# Swapping side chains on a nanobody against a Corynebacterium DUF2190 protein

The target, a DUF2190 domain-containing protein from Corynebacterium (possibly one domain of it): MSAINIVTERGPRTFKAVKDIKGGQIVMAGDGGVEPATADAEKVIGVAITDGGPQTAPEDNNLVVQKPEHVAVAYSGMEVYLETTAQLTFGDKVGADAEGKAKAYSAGSVVGVVTDQAPSATRALVRLD

The starting nanobody: QVQLVESGGGLVQAGGSLRLSCAASGFTEDPDEEAWYRQAPGKEREWVAAISYDGKITRYADSVKGRFTISRDNAKNTVYLQMNSLKPEDTAVYYCNVIQGLSPLREEHYWGQGTQVTVSA

This is the structural model for those sequences.
């Protein structure tokens, strides 16, 4: 076979959100779906690019707008901007921090690598693993 | 439509102080971060200091820690860089930078025109 199917050119994949998730958060495996990653999370799935969360059972007369139950999740090969808890540098390995934010890798899943040559103090462009 | 206007640069003797200002206008949503960069002749532009829009997070390059202070005045939509104990090595054009995150897939950078700071020995 002379060609390889390039999986990284596919769009984000959808997962059920088992807790409230905001776009830009690193997410990890939870019970029946994904949730915001914790510090040094070991089961990182990717980065949410949309908001989502569990549906609240409405009262009969409740008219609140429901949030989506599922989130689109970017994964390996995609580049996303992540909020950081500390200044990162081009080429740093990235790990999860609290509330699905990013830090320099210390433990858990390697989330990706910084590909921004001049990351800001609060965000970094990361190519996901 | 977005405008960033730096002011406060000039010539100062070593050990002196200057305060740079960056007045911002034309944003439709609040930015995420404001920063100062500088570029000396023959060198690459380097990051100096940054502040989050809510003012709660500040960061400084090691070369300026303890000498420079970044702050913002939300009522005037203006970011300041107080530069104390200036050294000849601080001589550069200083640029204001604003970052606005549009989504996890995209962010936008806006730059001012720069203001010259010259520190004489």
């Amino acid at each position: 076979m002379s060609a390889i199917n390039i999986v990284t050119e596919r769009g984000p994949r959808t997962f059920k959100a088992v807790k409230d998730i905001k776009g830009g958060q690193i997410v990890m495996a939870g019970d029946g779906g994904v949730e915001p990653a914790t510090a040094d999370a070991e089961k990182v799935i990717g980065v949410a690019i949309t908001d989502g969360g569990p549906q609240t059972a409405p009262e009969d007369n409740n008219l609140v707008v429901q949030k989506p139950e599922h989130v689109a999740v970017a994964y390996s090969g995609m580049e996303v901007y992540l909020e950081t808890t500390a200044q990162l540098t081009f080429g740093d390995k990235v790990g999860a921090d609290a509330e699905g934010k990013a830090k320099a890798y210390s433990a858990g899943s390697v989330v990706g690598v910084v590909t921004d040559q001049a990351p800001s103090a609060t965000r970094a462009l990361v190519r996901l693993d | 439509q977005v405008q960033l206007v730096e002011s406060g640069g000039g010539l100062v003797q070593a050990g002196g102080s200057l305060r740079l200002s960056c007045a911002a206008s034309g944003f439709t949503e609040d930015p995420d971060e404001e920063a100062w960069y500088r570029q000396a002749p023959g060198k690459e532009r380097e990051w100096v200091a940054a502040i989050s829009y809510d003012g709660k997070i500040t960061r400084y390059a090691d070369s300026v820690k303890g000498r420079f202070t970044i702050s913002r005045d939300n009522a005037k939509n203006t970011v300041y860089l107080q530069m104390n104990s200036l050294k000849p090595e601080d001589t550069a054009v200083y640029y204001c930078n604003v970052i606005q995150g549009l989504s996890p897939l995209r962010e936008e950078h806006y730059w001012g025109q720069g203001t010259q700071v010259t520190v004489s020995a």

Numbering runs sequentially along each chain, not by an antibody scheme. None of these binders has been made or tested, so structures and outcomes alike are predictions.

The site has two parts. At a target loop, binder E33 in CDR1 hydrogen-bonds to target S120, T122 and the backbone of A121 and T122, while binder R59 in CDR2 bonds to the backbone of target T85. At the target's strands, CDR3 takes over. Binder P104 rests on target G23, G24 and I49 and pairs its backbone with that of target Y81. Binder L105 also touches target I49, and binder E107 forms a salt bridge with target R123.

Each round modifies the template, the best design so far. Below, residues belong to the binder unless labelled as the target's.

## Round 1: P104L and R106M

In the P104L, R106M variant, predicted recognition of the target is far poorer. Leucine replaces a rigid proline seated on target G23, G24 and I49, and methionine replaces an arginine that only grazes target Y81 and R123. No reliable pose emerges to show which swap matters, and the template stays.

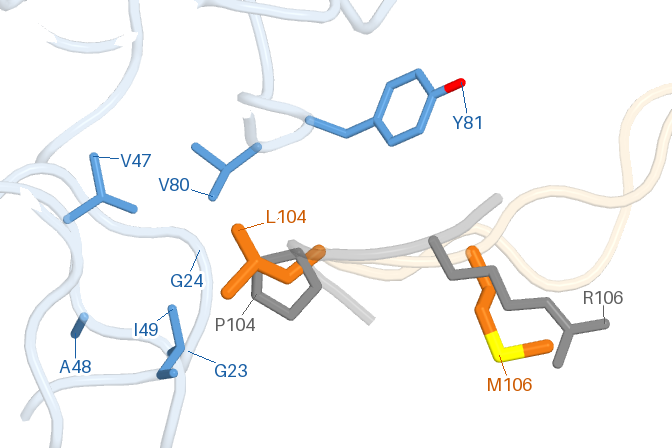
P104L and R106M near target G23, G24, I49 and Y81, with old side chains gray, new ones orange and target residues blue. The close-ups each come from a single predicted structure, whose polar contacts are dashed; the discussion ignores those that don't recur across predictions.

## Round 2: E33T, A50M and P104K

With E33T, A50M and P104K, predicted affinity drops sharply. The variant cannot be placed with confidence, so explanations are tentative. Threonine may miss E33's hydrogen bonds, methionine may crowd target A121, and lysine brings a charge toward nonpolar target I49. None is kept.

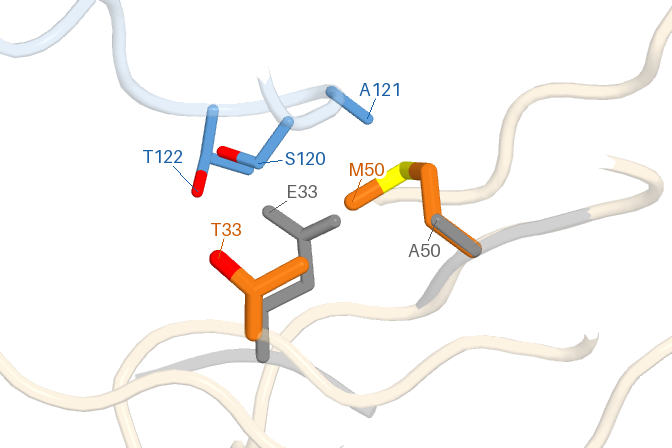
E33T and A50M, laid onto the template's pose beside target S120, A121 and T122.

## Round 3: I57Y and L105W

If the binder undergoes I57Y and L105W, its complex is expected to form far less readily. I57 in CDR2 brushes target T122, and L105 leans on target I49. Either new aromatic ring might fit badly, but there is no dependable pose to tell us. Both are dropped.

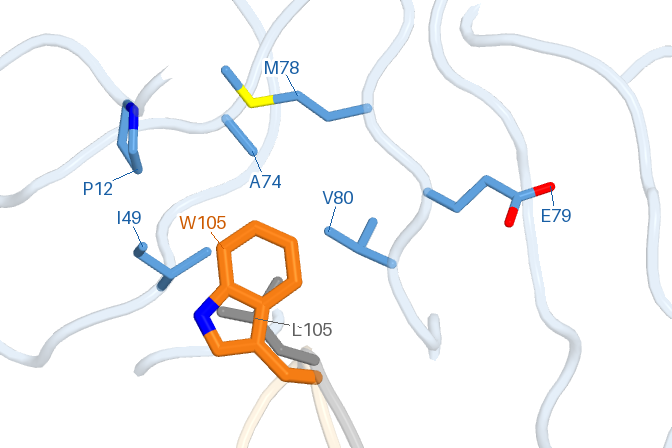
L105W near target I49, A74, M78 and V80.

## Round 4: G101F

In the G101F variant, predicted recognition improves over the template. This CDR3 glycine hardly reaches target R123, whereas phenylalanine lies against both target Y81 and R123. An aromatic ring suits the flat faces of tyrosine and arginine, which likely explains the gain.

E107 loses its salt bridge, but E33, framework W47 and I57 gain packing on target S120, P119 and A121, respectively. G101F joins the template.

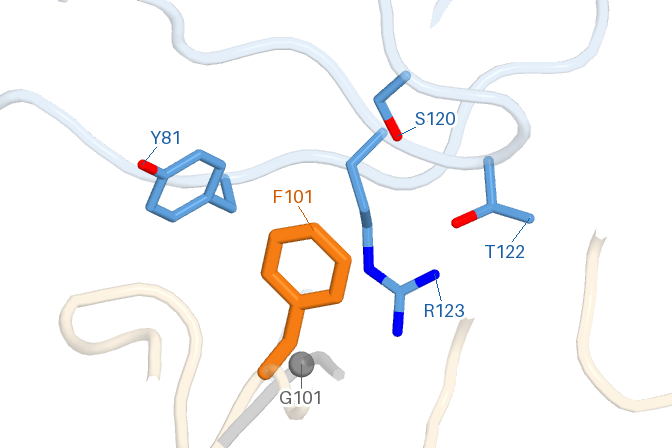
G101F beside target Y81, S120, T122 and R123.

## Round 5: F101A and P104L

The F101A, P104L variant is predicted to recognize the target much more poorly. Alanine removes the ring that covers target Y81 and R123, and leucine again replaces the proline next to target I49. No trustworthy pose results. Either swap could be responsible, and neither is kept.

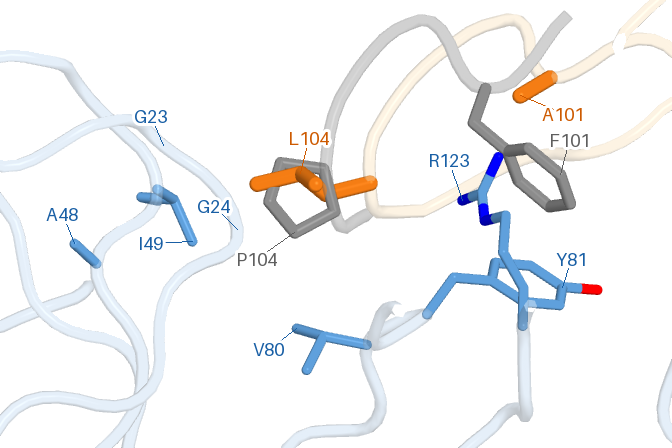
P104L and F101A near target G24, I49, Y81 and R123.

## Round 6: A50L and F101I

Computed affinity goes down with A50L and F101I. Isoleucine holds on to target R123 but loses target Y81, and CDR2 position 50 trades target A121 for T122. The pose shifts: E107 regains its salt bridge to target R123, D32 loses its own, and E33 loses a bond to the backbone of target A121. Extra bulk at 50 or the missing ring may unseat the binder. The template stands.

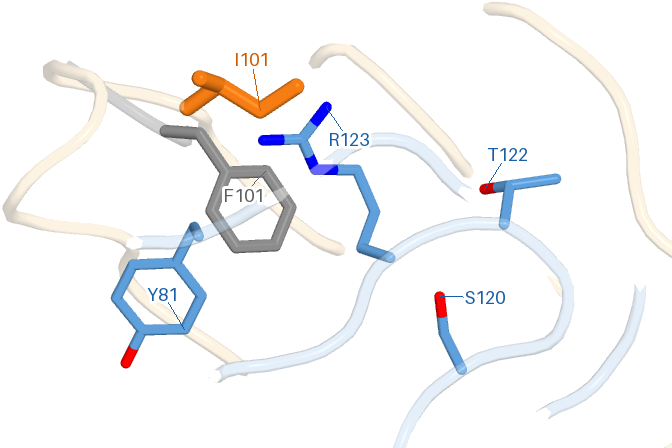
F101I beside target Y81 and R123.

## Round 7: F101L and P104V

With F101L and P104V, the complex is expected to form much less readily. Leucine still touches target Y81 and R123. Valine keeps the backbone bond to target Y81 and exchanges target G23 for V80, while L105 slips off target I49. These modest changes do not explain so large a fall, and the pair is discarded.

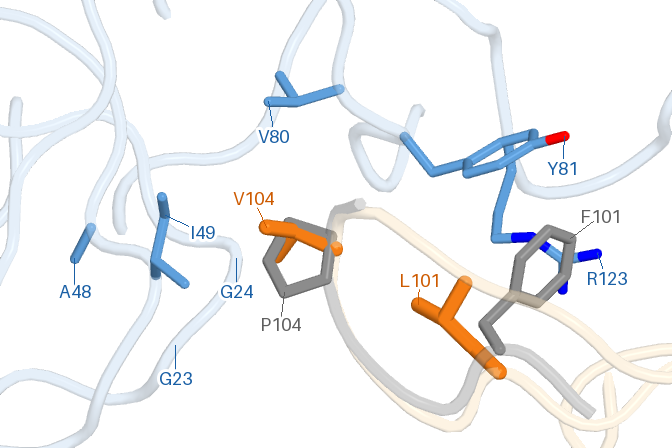
P104V and F101L near target I49, V80, Y81 and R123.

## Round 8: E33Q, F101W and P104Y

In the E33Q, F101W, P104Y variant, predicted recognition is far poorer than in the template. Glutamine removes the charge facing target S120 and T122, while larger rings arrive where the template meets target Y81, R123 and I49. With three swaps and no credible pose, the cause stays open and the template is unchanged.

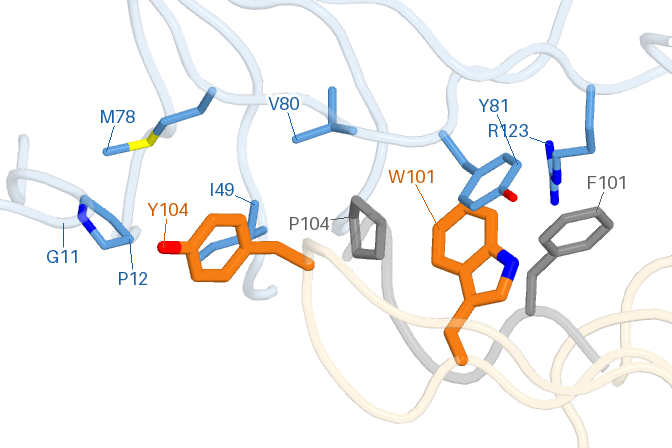
P104Y and F101W near target I49, M78, Y81 and R123.

## Round 9: A50T and R59Y

In the A50T, R59Y variant, predicted recognition is about the same. Threonine touches target A121 just as alanine does. R59, which now lies on target A86, Q87 and A121, gives way to a tyrosine that contacts target Q87, S120 and A121 and bonds to the backbone of target Q87. P104 loses target G23. The exchanges appear to balance, and neither swap is adopted.

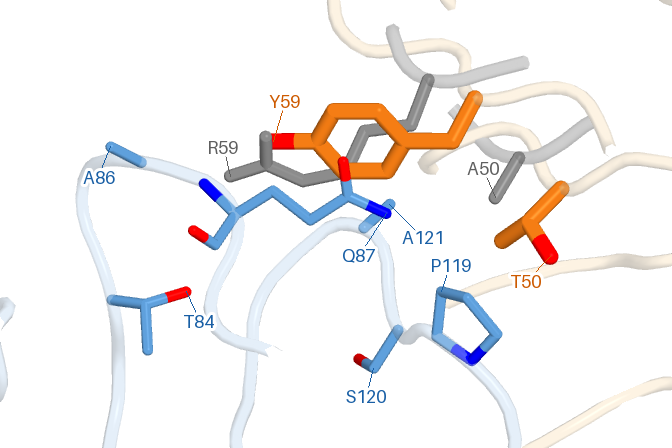
R59Y and A50T near target A86, Q87, S120 and A121.

## Round 10: E33Y

Predicted affinity falls steeply with E33Y, and the binder has no reliable placement. This lone swap isolates position 33. A carboxylate can accept several hydrogen bonds from the target's S120–T122 loop, an arrangement that a bulky, neutral tyrosine probably cannot reproduce. E33 stays.

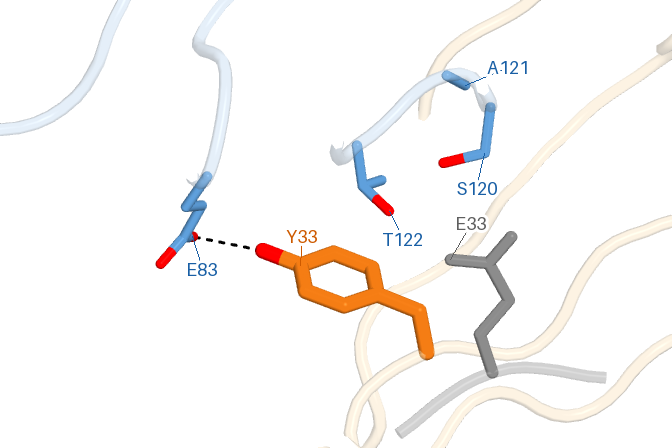
E33Y near target E83, S120, A121 and T122.

## Round 11: I57L and P104V

If the binder takes I57L and P104V, its complex is expected to form more readily. Leucine keeps target A121 and also reaches target T85. Valine sits on target G24, I49 and V80 with the backbone bond intact, although L105 loses target I49.

Valine makes the same contacts in round 7, which suggests that F101L is the liability there, that I57L supplies the benefit here, or both. I57L and P104V enter the template.

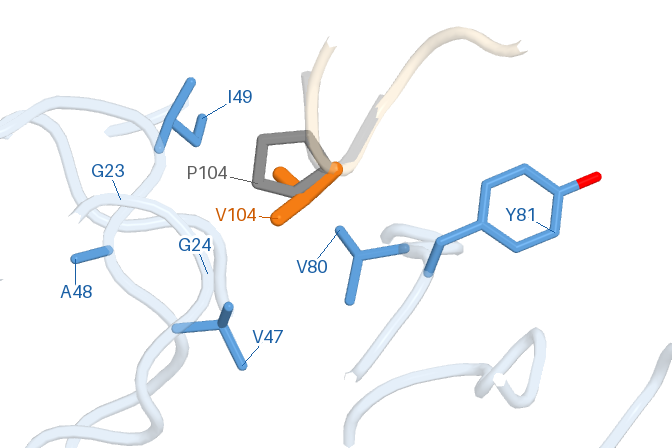
P104V beside target G24, I49, V80 and Y81.

## Round 12: L57E and V104F

In the L57E, V104F variant, modelled recognition falls far below the template's. Glutamate abandons target T85 and A121, plausibly because a charge suits this small patch poorly. Phenylalanine touches target G23 and G24 but gives up target I49 and V80. The pose shifts, adding some contacts but breaking D32's salt bridge to target R123 and R59's bond to the backbone of target S120. Neither swap is retained.

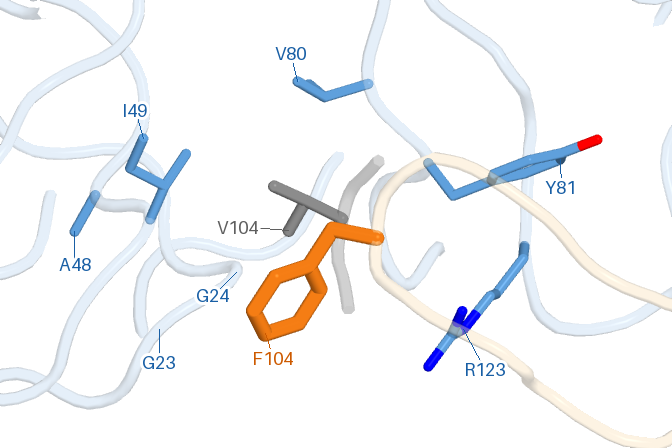
V104F near target G23, G24, I49 and V80.

## Round 13: A50W

The A50W variant has far poorer predicted recognition, with no convincing pose. Alanine sits just within reach of target A121, so tryptophan probably overfills the gap. That fits the earlier rounds, where variants with methionine or leucine lose ground and one with the smaller threonine holds level. A50 stays.

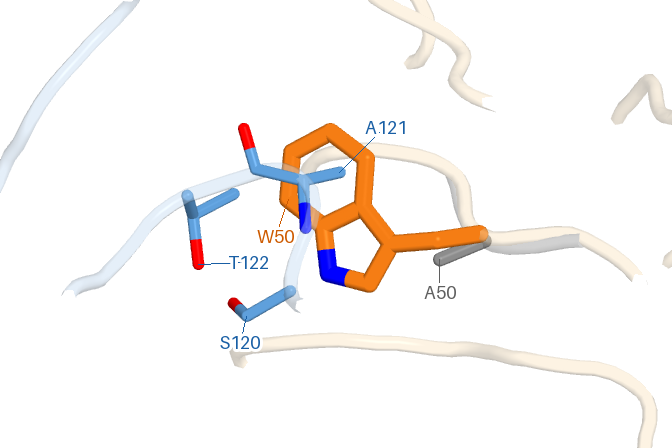
A50W, laid onto the template's pose beside target S120, A121 and T122.

## Round 14: E33D and L105F

Predicted affinity goes up with E33D and L105F. The shorter aspartate preserves the charge and hydrogen bonds and adds packing on target T122. Where leucine only skims the surface, phenylalanine settles on hydrophobic target I49, A74 and V80. R59 switches its bonding from the backbone of target S120 to that of target T85 and A121, and V104 loses target G24. Either swap may drive the gain, and both join the template.

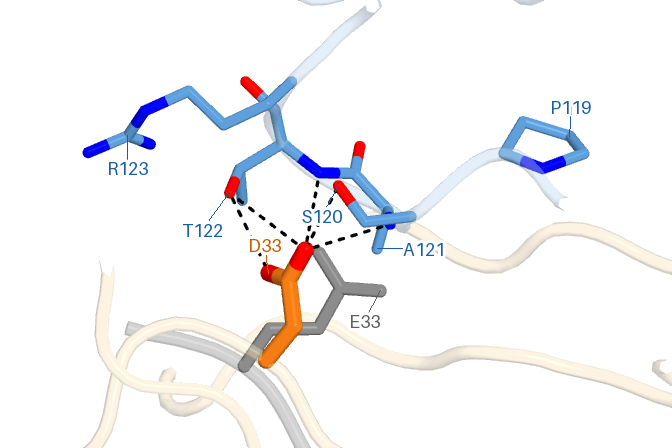
E33D beside target S120, A121 and T122.

## Round 15: F101L, F105L and H109E

After F101L, F105L and H109E, the complex is expected to form far less readily. L101 retains target Y81 and R123 but loses target S120, L105 trades target A74 for M78, and position 109 has no lasting contact before or after. The contacts explain little, though leucines may cover these surfaces less fully than rings do. The template keeps all three residues.

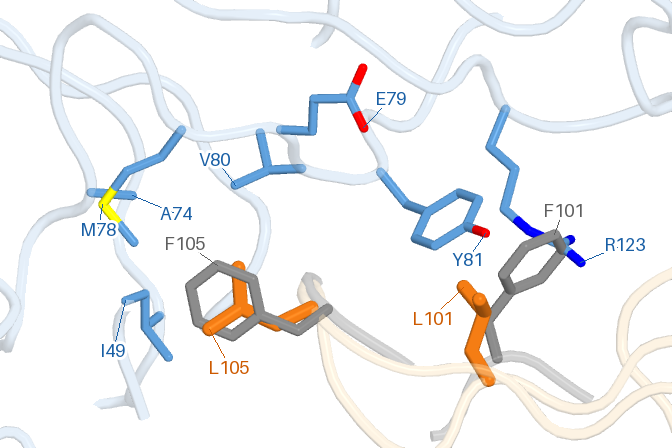
F105L and F101L near target I49, V80, Y81 and R123.

## Round 16: A50R and I99Q

In the A50R, I99Q variant, predicted recognition is much poorer than the template's. Position 99 in CDR3 grazes target S120 either way. Arginine keeps target S120 but loses target A121, D33 loses its packing and backbone bond with target T122, and W47 leaves target P119. A long side chain at 50 again seems to disturb the fit on this loop. Both swaps are dropped.

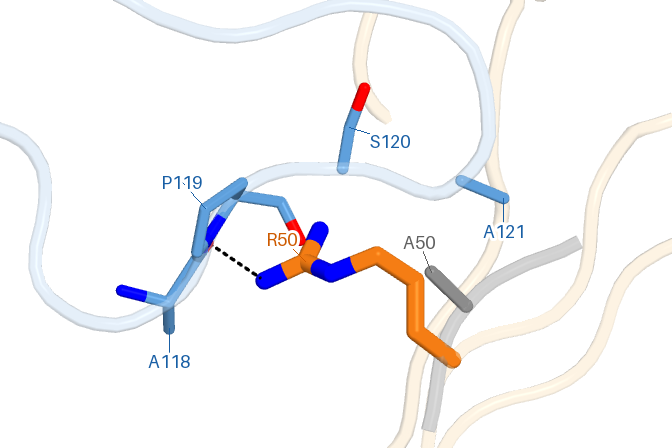
A50R beside target A118, P119, S120 and A121.

## Round 17: T58I and R106H

In the T58I, R106H variant, predicted recognition is essentially unchanged. CDR2 position 58 makes no stable contact in either form, and histidine gives up only a faint touch on target Y81. Both positions seem peripheral, and the template stays as it is.

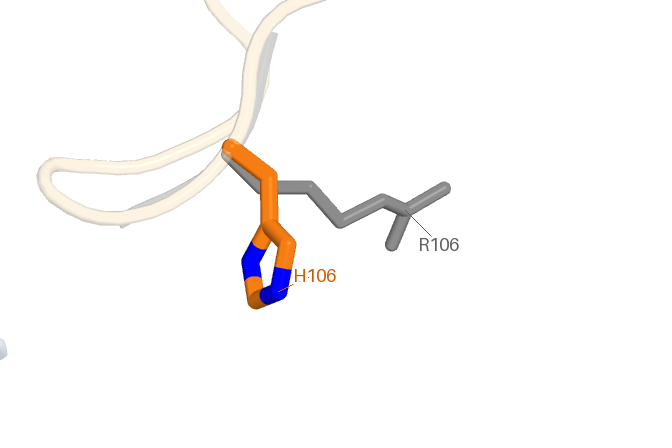
R106H, with no target residue close enough to draw.

## Round 18: Q100R, V104W and R106H

Computed affinity rises with Q100R, V104W and R106H. Tryptophan leaves target V80 but spans target G23, G24, I49, E83 and R123, keeping the backbone bond to target Y81. The S103 backbone gains a hydrogen bond to target R123 as D32 loses its salt bridge there.

R100 makes no steady contact and H106 only brushes target Y81, so the broad tryptophan ring is the likeliest contributor, although no variant isolates it. All three are carried forward.

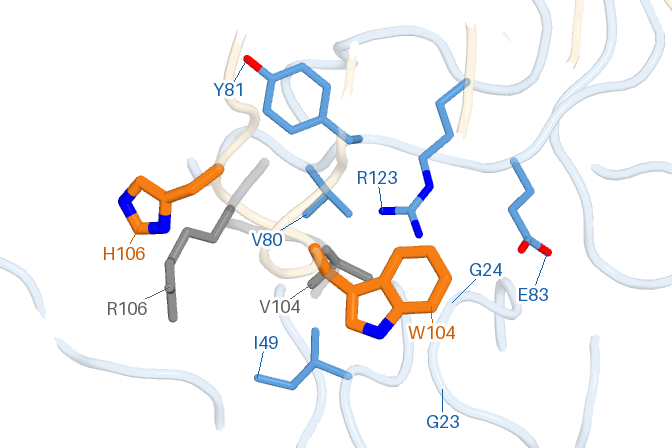
V104W and R106H near target G23, G24, I49, Y81, E83 and R123.

## The resulting design

The round 18 variant is the best overall and is predicted to bind far better than the start, with a confidently modelled interface. It carries E33D, I57L, Q100R, G101F, P104W, L105F and R106H.

Its sequence: QVQLVESGGGLVQAGGSLRLSCAASGFTEDPDDEAWYRQAPGKEREWVAAISYDGKLTRYADSVKGRFTISRDNAKNTVYLQMNSLKPEDTAVYYCNVIRFLSWFHEEHYWGQGTQVTVSA

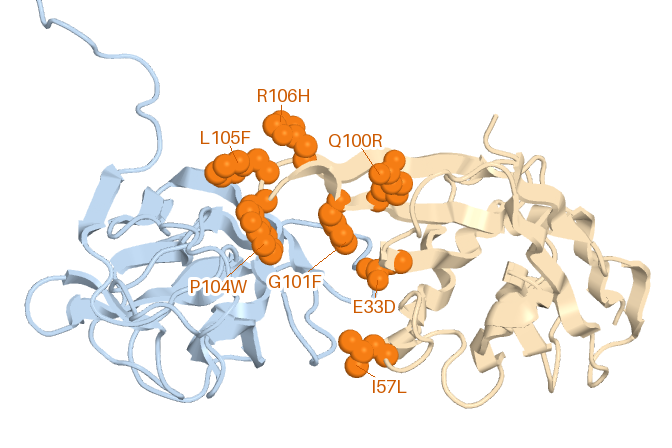
The whole final complex, with the target pale blue, the binder pale orange and side chains that differ from the start as orange spheres.

## What this target wants

At the target's S120–T122 loop, the predictions favor a carboxylate at binder position 33 and a small residue at 50. The best design surrounds these with a nonpolar leucine at 57, an arginine at 59 that bonds to the target backbone, and framework Y37 and W47 against target A118.

Along the strands, they favor an aromatic CDR3: phenylalanine at 101 against target Y81 and R123, and phenylalanine at 105 on target I49, A74, M78 and V80. Position 104 pairs its backbone with target Y81, and tryptophan there gives the widest coverage. Size alone is no guide at 104, since variants carrying leucine, lysine, tyrosine or phenylalanine fare badly, always alongside other swaps.

The clearest things to avoid are tyrosine at 33 and tryptophan at 50. Combined swaps also argue, less directly, against other neutral residues at 33, long side chains at 50, glutamate at 57 and replacing the phenylalanine at 101.